# Minibinder variants against an amino acid-binding ACT domain protein

Target, an amino acid-binding ACT domain protein: MKIKQISIFLENTAGRIADVTKALKEAGVNLRALMIADTADFGILRIIADDSEHALEVLKKAKFTTRTTDVLAVSVKDSVGSLHEVMQLFQSHGINIEYLYASMEKTGNTAVIIFKVEDADKGLAVIKNAGLSGSHSL

Starting binder, 87 residues: GIKEFLEEALKILDAAAANDEGIQKNFMEALRAFMKEAKKYPDELSELYGFMEFLLPRAENANVKQIKKAIRAMKKQIRSVLKRLNQ

Predicted complex (target, then binder):
């Protein structure tokens, strides 16, 4: 599944991340996945929200600087070797993975992994043909 | 293209960091020019553009130490993008 990631640019302090989560909590926006990159003086908080447009509106009103990026949501069985098989699938099709992170949600024995790839449309076609872009809340 | 732009941006940032006098003004002018060029690549440079958009207003009241930190952070982000383009 191709979905929207929100990148939020912060001074790298715990209070600033808490300001983001507070704004989203007060607006009723649920986070499905998140990661932090570059935690020194400045950082990028990357999130998947249940309602991206609402999340963007909330964050803009709270004066956060944000950008969106297309990412892939991939269903991975919660069993030994399943993630490796996905990595091999991307590698065998020449899909360069820039980064990945796990969703906070699990459905049965399946997890959703978020992948930022160089060519999102090619990556989407690859995971669709392998049956890995099935139904999920993301 | 994108690679040439980013390589030139690194050179401009190095020059800005080498001269404390006027560093704030020079960095802000560089950011504005970089943002204008980065808009031509909205998919490839979206996050980089956002980082510049975040830094620009913060540079306005920043001291020399804070500007140097911002320059280092900007260079790190540019190098990260260049590494991906070379794969």
């Amino acid at each position: 599944m191709k979905i929207k990631q929100i990148s939020i640019f912060l001074e790298n302090t715990a209070g600033r991340i808490a300001d983001v989560t507070k704004a989203l909590k007060e607006a009723g926006v649920n986070l499905r996945a998140l990661m932090i990159a570059d935690t020194a003086d400045f950082g990028i908080l990357r999130i998947i929200a249940d309602d991206s447009e609402h999340a963007l509106e909330v964050l803009k009103k709270a004066k956060f600087t944000t950008r969106t990026t297309d990412v892939l949501a991939v269903s991975v069985k919660d069993s030994v070797g399943s993630l490796h098989e996905v990595m091999q699938l991307f590698q065998s099709h020449g899909i360069n993975i820039e980064y990945l992170y796990a969703s906070m949600e699990k459905t049965g024995n399946t997890a959703v992994i978020i992948f930022k790839v160089e060519d999102a449309d090619k990556g989407l076609a690859v995971i669709k043909n392998a049956g890995l872009s099935g139904s999920h809340s993301l | 293209g994108i690679k040439e732009f980013l390589e030139e941006a690194l050179k401009i940032l190095d020059a800005a960091a080498a001269n404390d006098e006027g560093i704030q003004k020079n960095f802000m002018e560089a950011l504005r020019a970089f943002m204008k060029e980065a808009k031509k690549y909205p998919d490839e440079l979206s996050e980089l553009y956002g980082f510049m958009e975040f830094l620009l207003p913060r540079a306005e009241n920043a001291n020399v130490k804070q500007i140097k930190k911002a320059i280092r952070a900007m260079k790190k982000q540019i190098r990260s993008v260049l590494k991906r383009l070379n794969q």

The site lies mostly on the target's β-strands. Target Phe9, Phe42 and Ile44 form a hydrophobic patch, bordered by polar residues including Ser7, Glu11, Arg46, Thr65 and Arg67. Binder helix 3 lies across this surface, while helix 4 reaches target Asp41, Phe42 and Glu98.

All structures and binding outcomes here are computational estimates, and none has been measured.

## 1. E47M and F51V

For E47M with F51V, the predicted verdict is a loss. Binder Glu47 hydrogen-bonds to target Ser7 and forms a salt bridge with target Arg46, whereas methionine offers only packing. Binder Val51 still touches target Phe9 and Phe42, but with less surface than a phenyl ring. Either mutation could be responsible, and neither is kept.

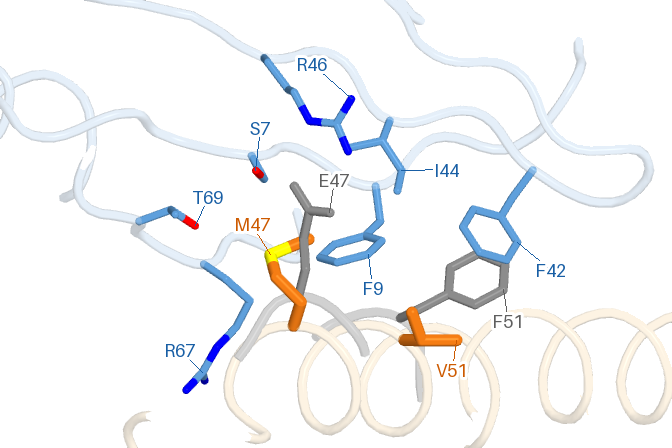
E47M and F51V near target Ser7, Phe9, Phe42 and Arg46, with old side chains gray, new ones orange and target residues blue. Here and below, any dashes link polar atoms that lie close in one sampled model; the text counts only contacts that most of the models share.

## 2. S46N, F54H and R58Y

The S46N, F54H and R58Y mutant is expected to lose much of its affinity. It cannot be placed reliably on the target, so there are no new contacts to interpret. The replaced binder Phe54 contacts target Phe9, Leu10, Glu11, Phe42 and Thr65, but no single mutation can be blamed. The starting binder remains the working design.

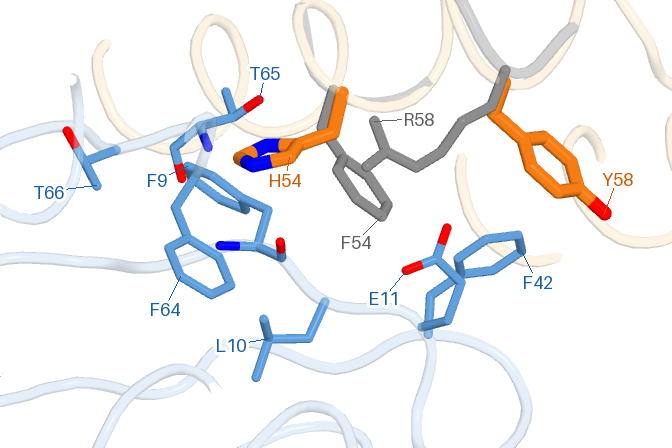
F54H and R58Y overlaid on the earlier design's pose, beside target Phe9, Glu11, Phe42 and Thr65.

## 3. S46N

Modelled with the target, S46N alone seems to give a stronger binder. Binder Ser46 hydrogen-bonds only to the backbone of target Thr68. Asparagine keeps that bond, and its longer amide side chain also bonds to target Arg67 and Thr69. This apparently outweighs lost packing by binder Tyr49 and Glu53. S46N is carried forward.

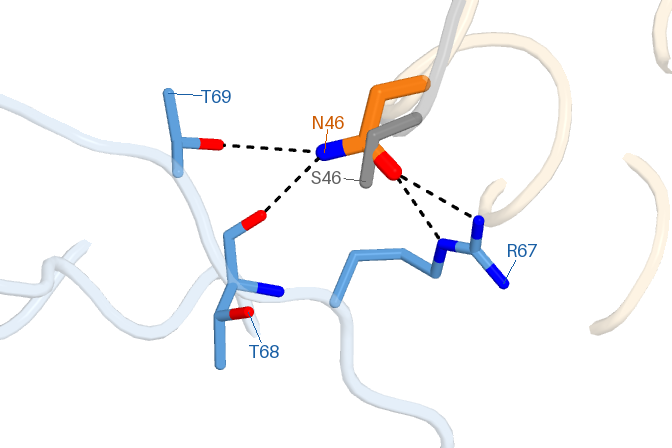
S46N beside target Arg67, Thr68 and Thr69.

## 4. M52A and R58Y

Applied to the working design, M52A and R58Y are predicted to benefit binding. Binder Arg58 sits near the similarly charged target Arg16. Tyrosine removes that likely repulsion and rests against target Glu11 and Phe42, while binder Tyr49 and Glu53 regain their packing. Binder position 52 has no steady contact either way, though an indirect contribution is possible. Both mutations are kept.

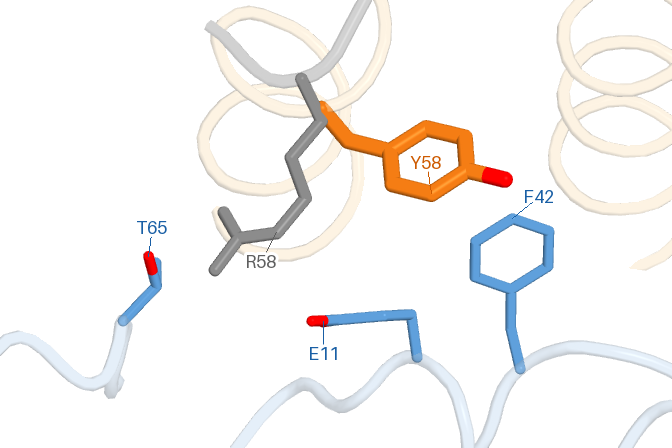
R58Y beside target Glu11, Phe42 and Thr65.

## 5. N46S

If given N46S, the binder is predicted to bind worse. Serine retains the backbone bond to target Thr68 but loses the hydrogen bond to target Arg67, which suggests that this bond contributes to asparagine's advantage. Binder Asn46 stays.

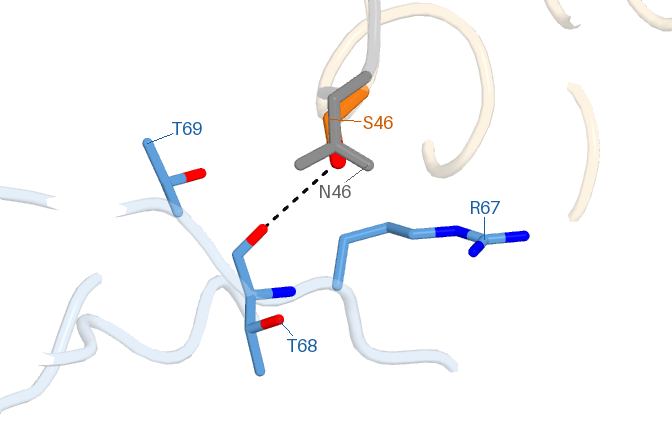
N46S beside target Arg67, Thr68 and Thr69.

## 6. N46D, E47Q and Y58F

The computed verdict on N46D, E47Q and Y58F is a loss. Binder Asp46 trades its hydrogen bonds for a salt bridge with target Arg67. Neutral Gln47 on the binder bonds to target Ser7 and the Thr68 backbone, but gives up its packing and the bridge to target Arg46. Binder Phe58 packs as tyrosine does, so the polar changes are the likelier cause. None is kept.

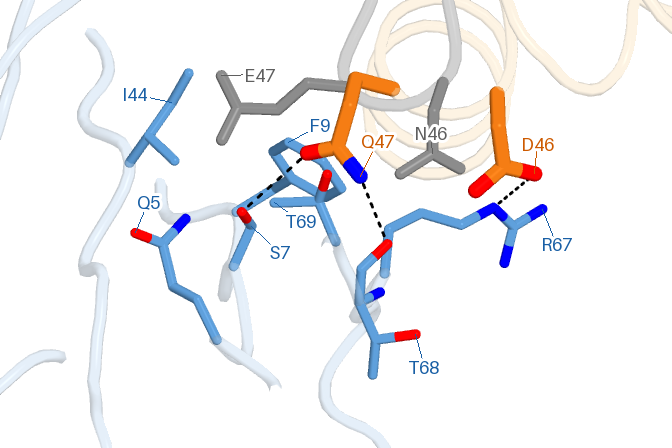
N46D and E47Q near target Ser7, Phe9, Arg67 and Thr68.

## 7. G22K, E60Q and A73S

The G22K, E60Q and A73S mutant is expected to roughly match the working design's affinity. Binder positions 22, in a loop, and 60, in helix 3, make no steady target contact. In helix 4, Ser73 stays against target Phe42 and adds a hydrogen bond to target Thr39. Binder Glu47 and Glu53 lose contacts, perhaps offsetting that bond. The working design is unchanged.

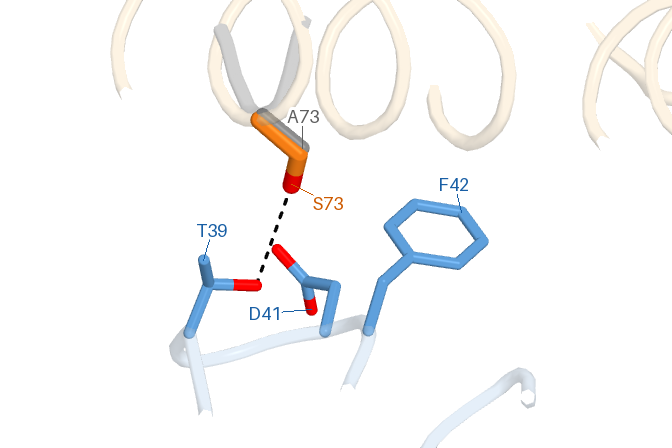
A73S beside target Thr39, Asp41 and Phe42.

## 8. K25E, A33I and A73S

In the modelled complex, the K25E, A33I and A73S mutant seems no different as a binder. Positions 25 and 33, in binder helix 2, do not engage the target. Binder Ser73 again bonds to target Thr39 without evident benefit, possibly because the bond only replaces one to water. These mutations are set aside.

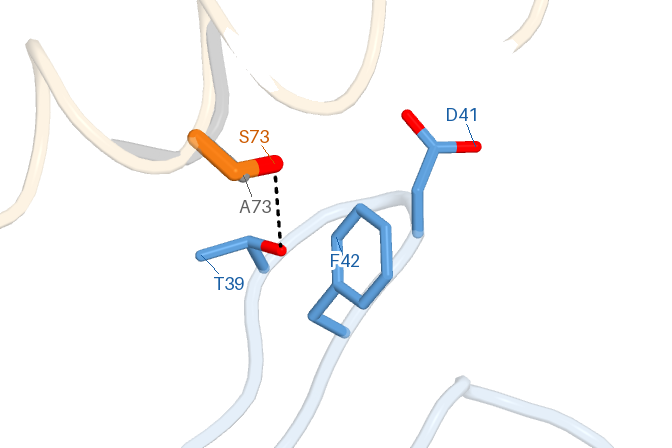
A73S with target Thr39, Asp41 and Phe42.

## 9. F51I, F54N and A70Y

Together, F51I, F54N and A70Y are predicted to be highly detrimental to binding. Binder Ile51 keeps its aromatic partners. Binder Asn54 hydrogen-bonds to target Thr65 but no longer reaches Leu10, Glu11 or Phe42. Binder Tyr70 and Tyr58 also lack contact with target Phe42, so uncovering that ring is a plausible cause. The mutant is dropped.

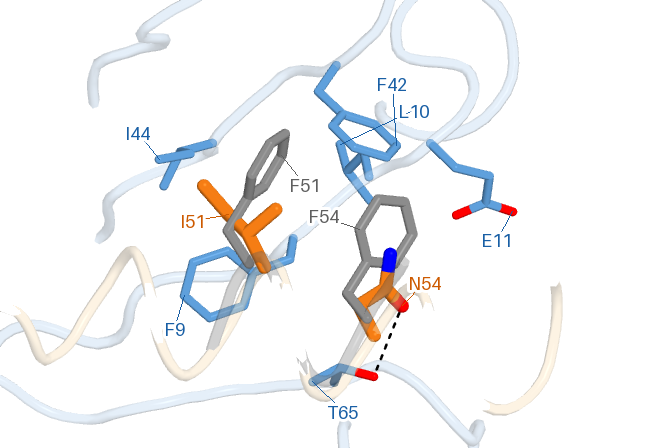
F51I and F54N among target Phe9, Leu10, Glu11, Phe42 and Thr65.

## 10. G50I

With G50I, the binder is expected to bind far worse. Binder Gly50, in helix 3, only grazes target Phe9, Thr65 and Arg67. Isoleucine packs against target Phe9 and Arg67, but binder Asn46, Glu47 and Tyr49 all lose contacts. The added bulk probably wedges the helix away from the strands, and glycine is retained.

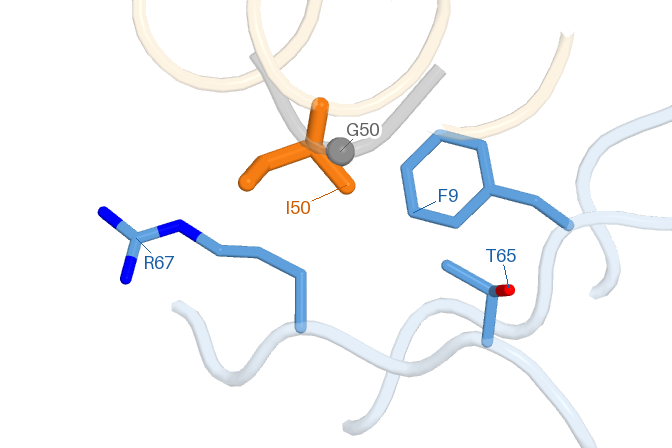
G50I beside target Phe9, Thr65 and Arg67.

## 11. L55V

For L55V, the prediction is a loss. Binder Leu55 lies against target Phe42, which the shorter valine scarcely reaches. Valine's β-branching is also less suited to a helix and may add to the cost. Leucine stays.

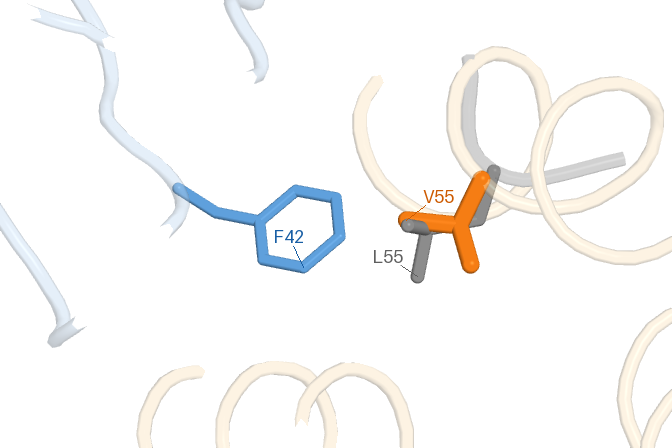
L55V beside target Phe42.

## 12. N46G and F51H

The N46G and F51H mutant is predicted to lose a great deal of affinity. Binder Gly46 has no side chain to bond with target Arg67 or Thr68. The more polar binder His51 touches target Phe9 but loses Phe42. Polar and hydrophobic contacts suffer together, so their shares cannot be separated. Neither mutation is kept.

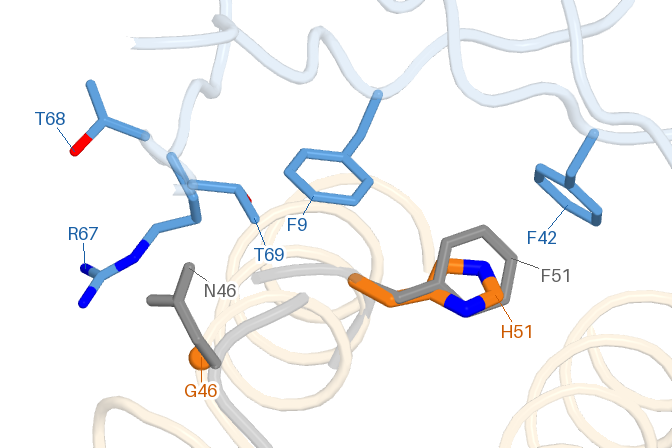
N46G and F51H near target Phe9, Phe42, Arg67 and Thr68.

## 13. F51L and A73I

Modelled with the target, the F51L and A73I mutant seems a much weaker binder. In the working design, both positions meet target Phe42. Losing a ring at one and adding bulk at the other might spoil the fit, but the mutant's placement is too uncertain to tell. It is discarded.

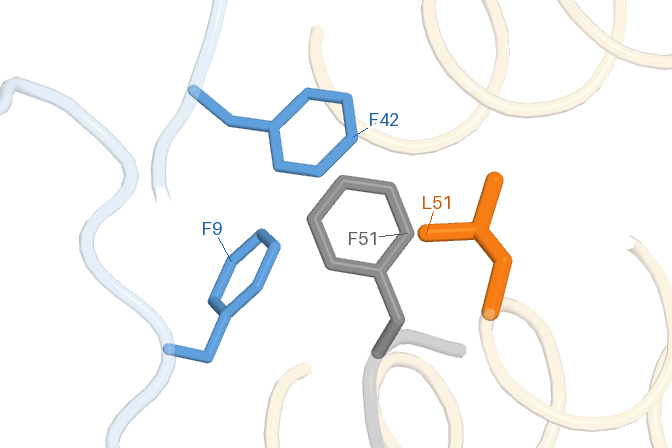
F51L beside target Phe9 and Phe42.

## 14. F54Y, Y58K and R84T

In this binder, F54Y, Y58K and R84T are predicted to harm binding severely. Binder Tyr54 keeps most of its packing and bonds to the backbone of target Glu11. Binder Lys58 exchanges aromatic packing for a salt bridge with that glutamate. Binder Thr84 loses the bridge to target Glu98 while reaching target Asn96 and Glu118. The new contacts apparently fail to compensate, though the size of the drop is unexplained. None is kept.

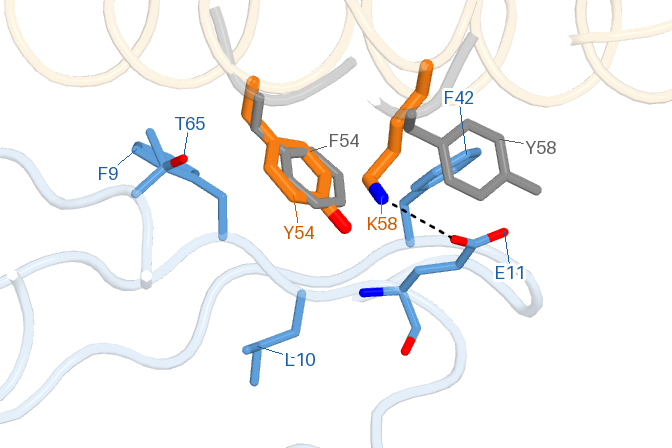
F54Y and Y58K among target Phe9, Glu11, Phe42 and Thr65.

## 15. A15E, A16V and A33K

Given A15E, A16V and A33K, the binder is expected to bind no differently. These positions in helices 1 and 2 have no steady target contact before or after, consistent with their tolerance of added charge or bulk. The working design stands.

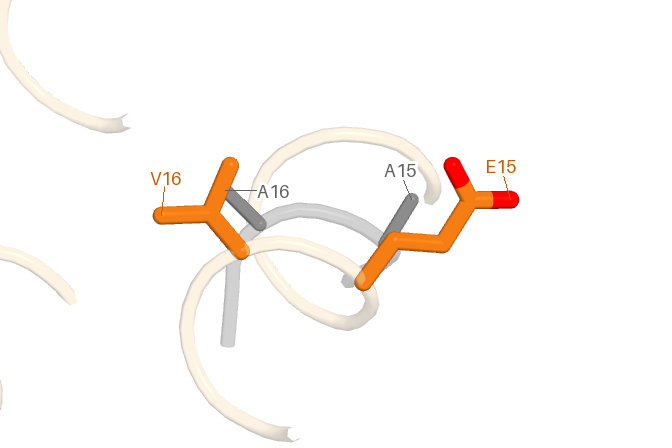
A15E and A16V, with no target residue close enough to draw.

## 16. G50T

The computed verdict on G50T is a large loss. Binder Thr50 touches target Phe9 and hydrogen-bonds to target Arg67, but binder Asn46 loses its bond to that arginine and Tyr49 its packing there. Polar threonine and nonpolar isoleucine both fare badly, which points to limited room, although both are also β-branched. Glycine stays.

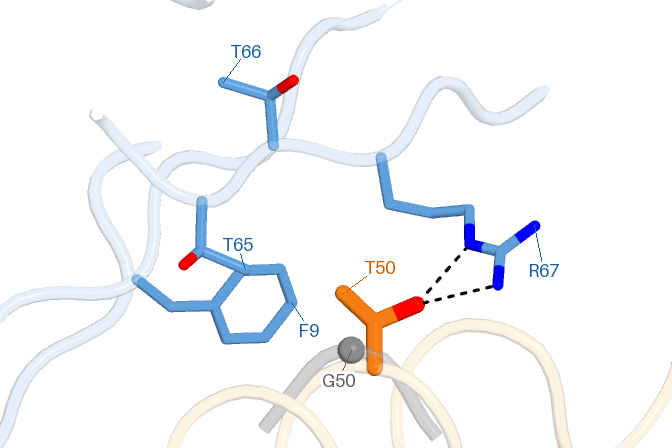
G50T beside target Phe9, Thr65, Thr66 and Arg67.

## 17. N46W and A70I

The N46W and A70I mutant is expected to lose affinity. Binder Trp46 leans on target Arg67 without asparagine's hydrogen bonds. Binder Ile70 still meets target Phe42, but its neighbor Lys69 loses the salt bridge to target Asp41. Bulk seems a poor substitute for these polar contacts, and neither mutation is kept.

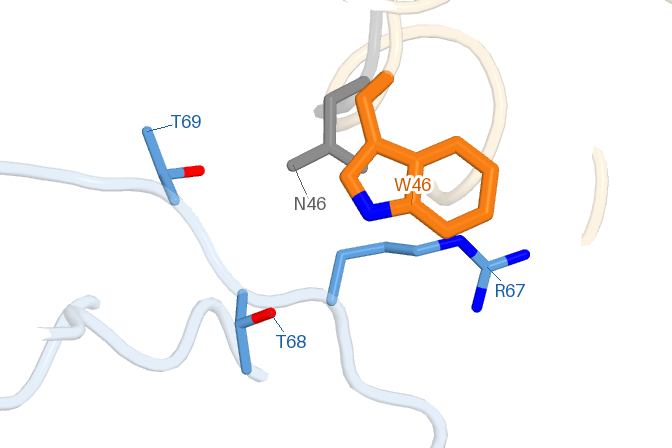
N46W beside target Arg67, Thr68 and Thr69.

## 18. F54H, P57K and S80I

In the modelled complex, the F54H, P57K and S80I mutant seems a stronger binder. Binder His54 leaves target Phe42 but still packs against Phe9, Leu10 and Thr65. It adds hydrogen bonds to the target's Phe9 and Glu11 backbone and the Glu11 side chain. Binder Lys57 bonds to target Thr65, and replacing proline may also steady helix 3. Binder position 80 makes no steady contact. All three are kept, and the credit belongs to the set.

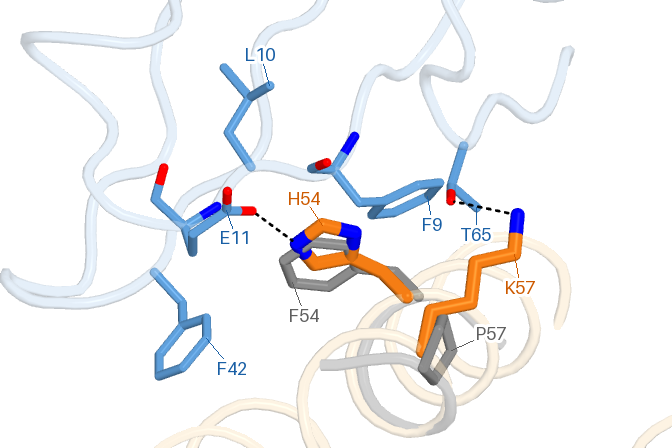
F54H and P57K among target Phe9, Leu10, Glu11, Phe42 and Thr65.

## The resulting design

Mutant 18 is the best overall and is predicted to bind far better than the start, with a confidently modelled interface. It carries S46N, M52A, F54H, P57K, R58Y and S80I.

Final sequence: GIKEFLEEALKILDAAAANDEGIQKNFMEALRAFMKEAKKYPDELNELYGFAEHLLKYAENANVKQIKKAIRAMKKQIRIVLKRLNQ

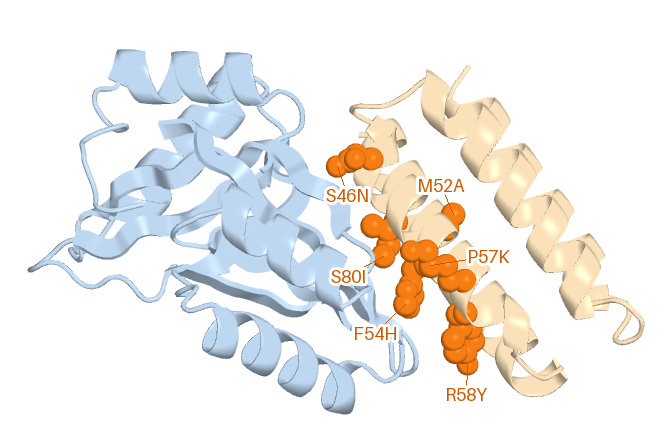
The final complex, with the target pale blue, the binder pale orange and side chains that differ from the start as orange spheres.

This design contains every mutation of mutant 2, which fares very poorly. Adding M52A, P57K and S80I reverses that outcome for reasons the contacts do not settle, so a failed combination need not rule out its parts.

## What this target wants

The predictions favor a helix 3 that covers target Phe9 and Phe42 with hydrophobic side chains: an aromatic Phe51, a full-length Leu55 and a ring such as Tyr58. Binder Gly50 appears to let the helix sit close. On helix 4, small residues at 70 and 73 complete the cover of target Phe42.

Around that patch, the models favor binder Asn46 bonding to target Arg67 and Thr68, and binder His54, in company with Lys57, bonding to the strand at target Phe9 and Glu11. The best design also retains salt bridges from binder Glu47, Lys69 and Arg84 to target Arg46, Asp41 and Glu98 respectively, though none is tested alone.

The predictions argue against β-branched residues at binder position 50, shortening Leu55 and giving up the amide at 46. Every replacement of binder Phe51 also fares worse, though always alongside other mutations. The tested changes in helices 1 and 2 offer no predicted gain.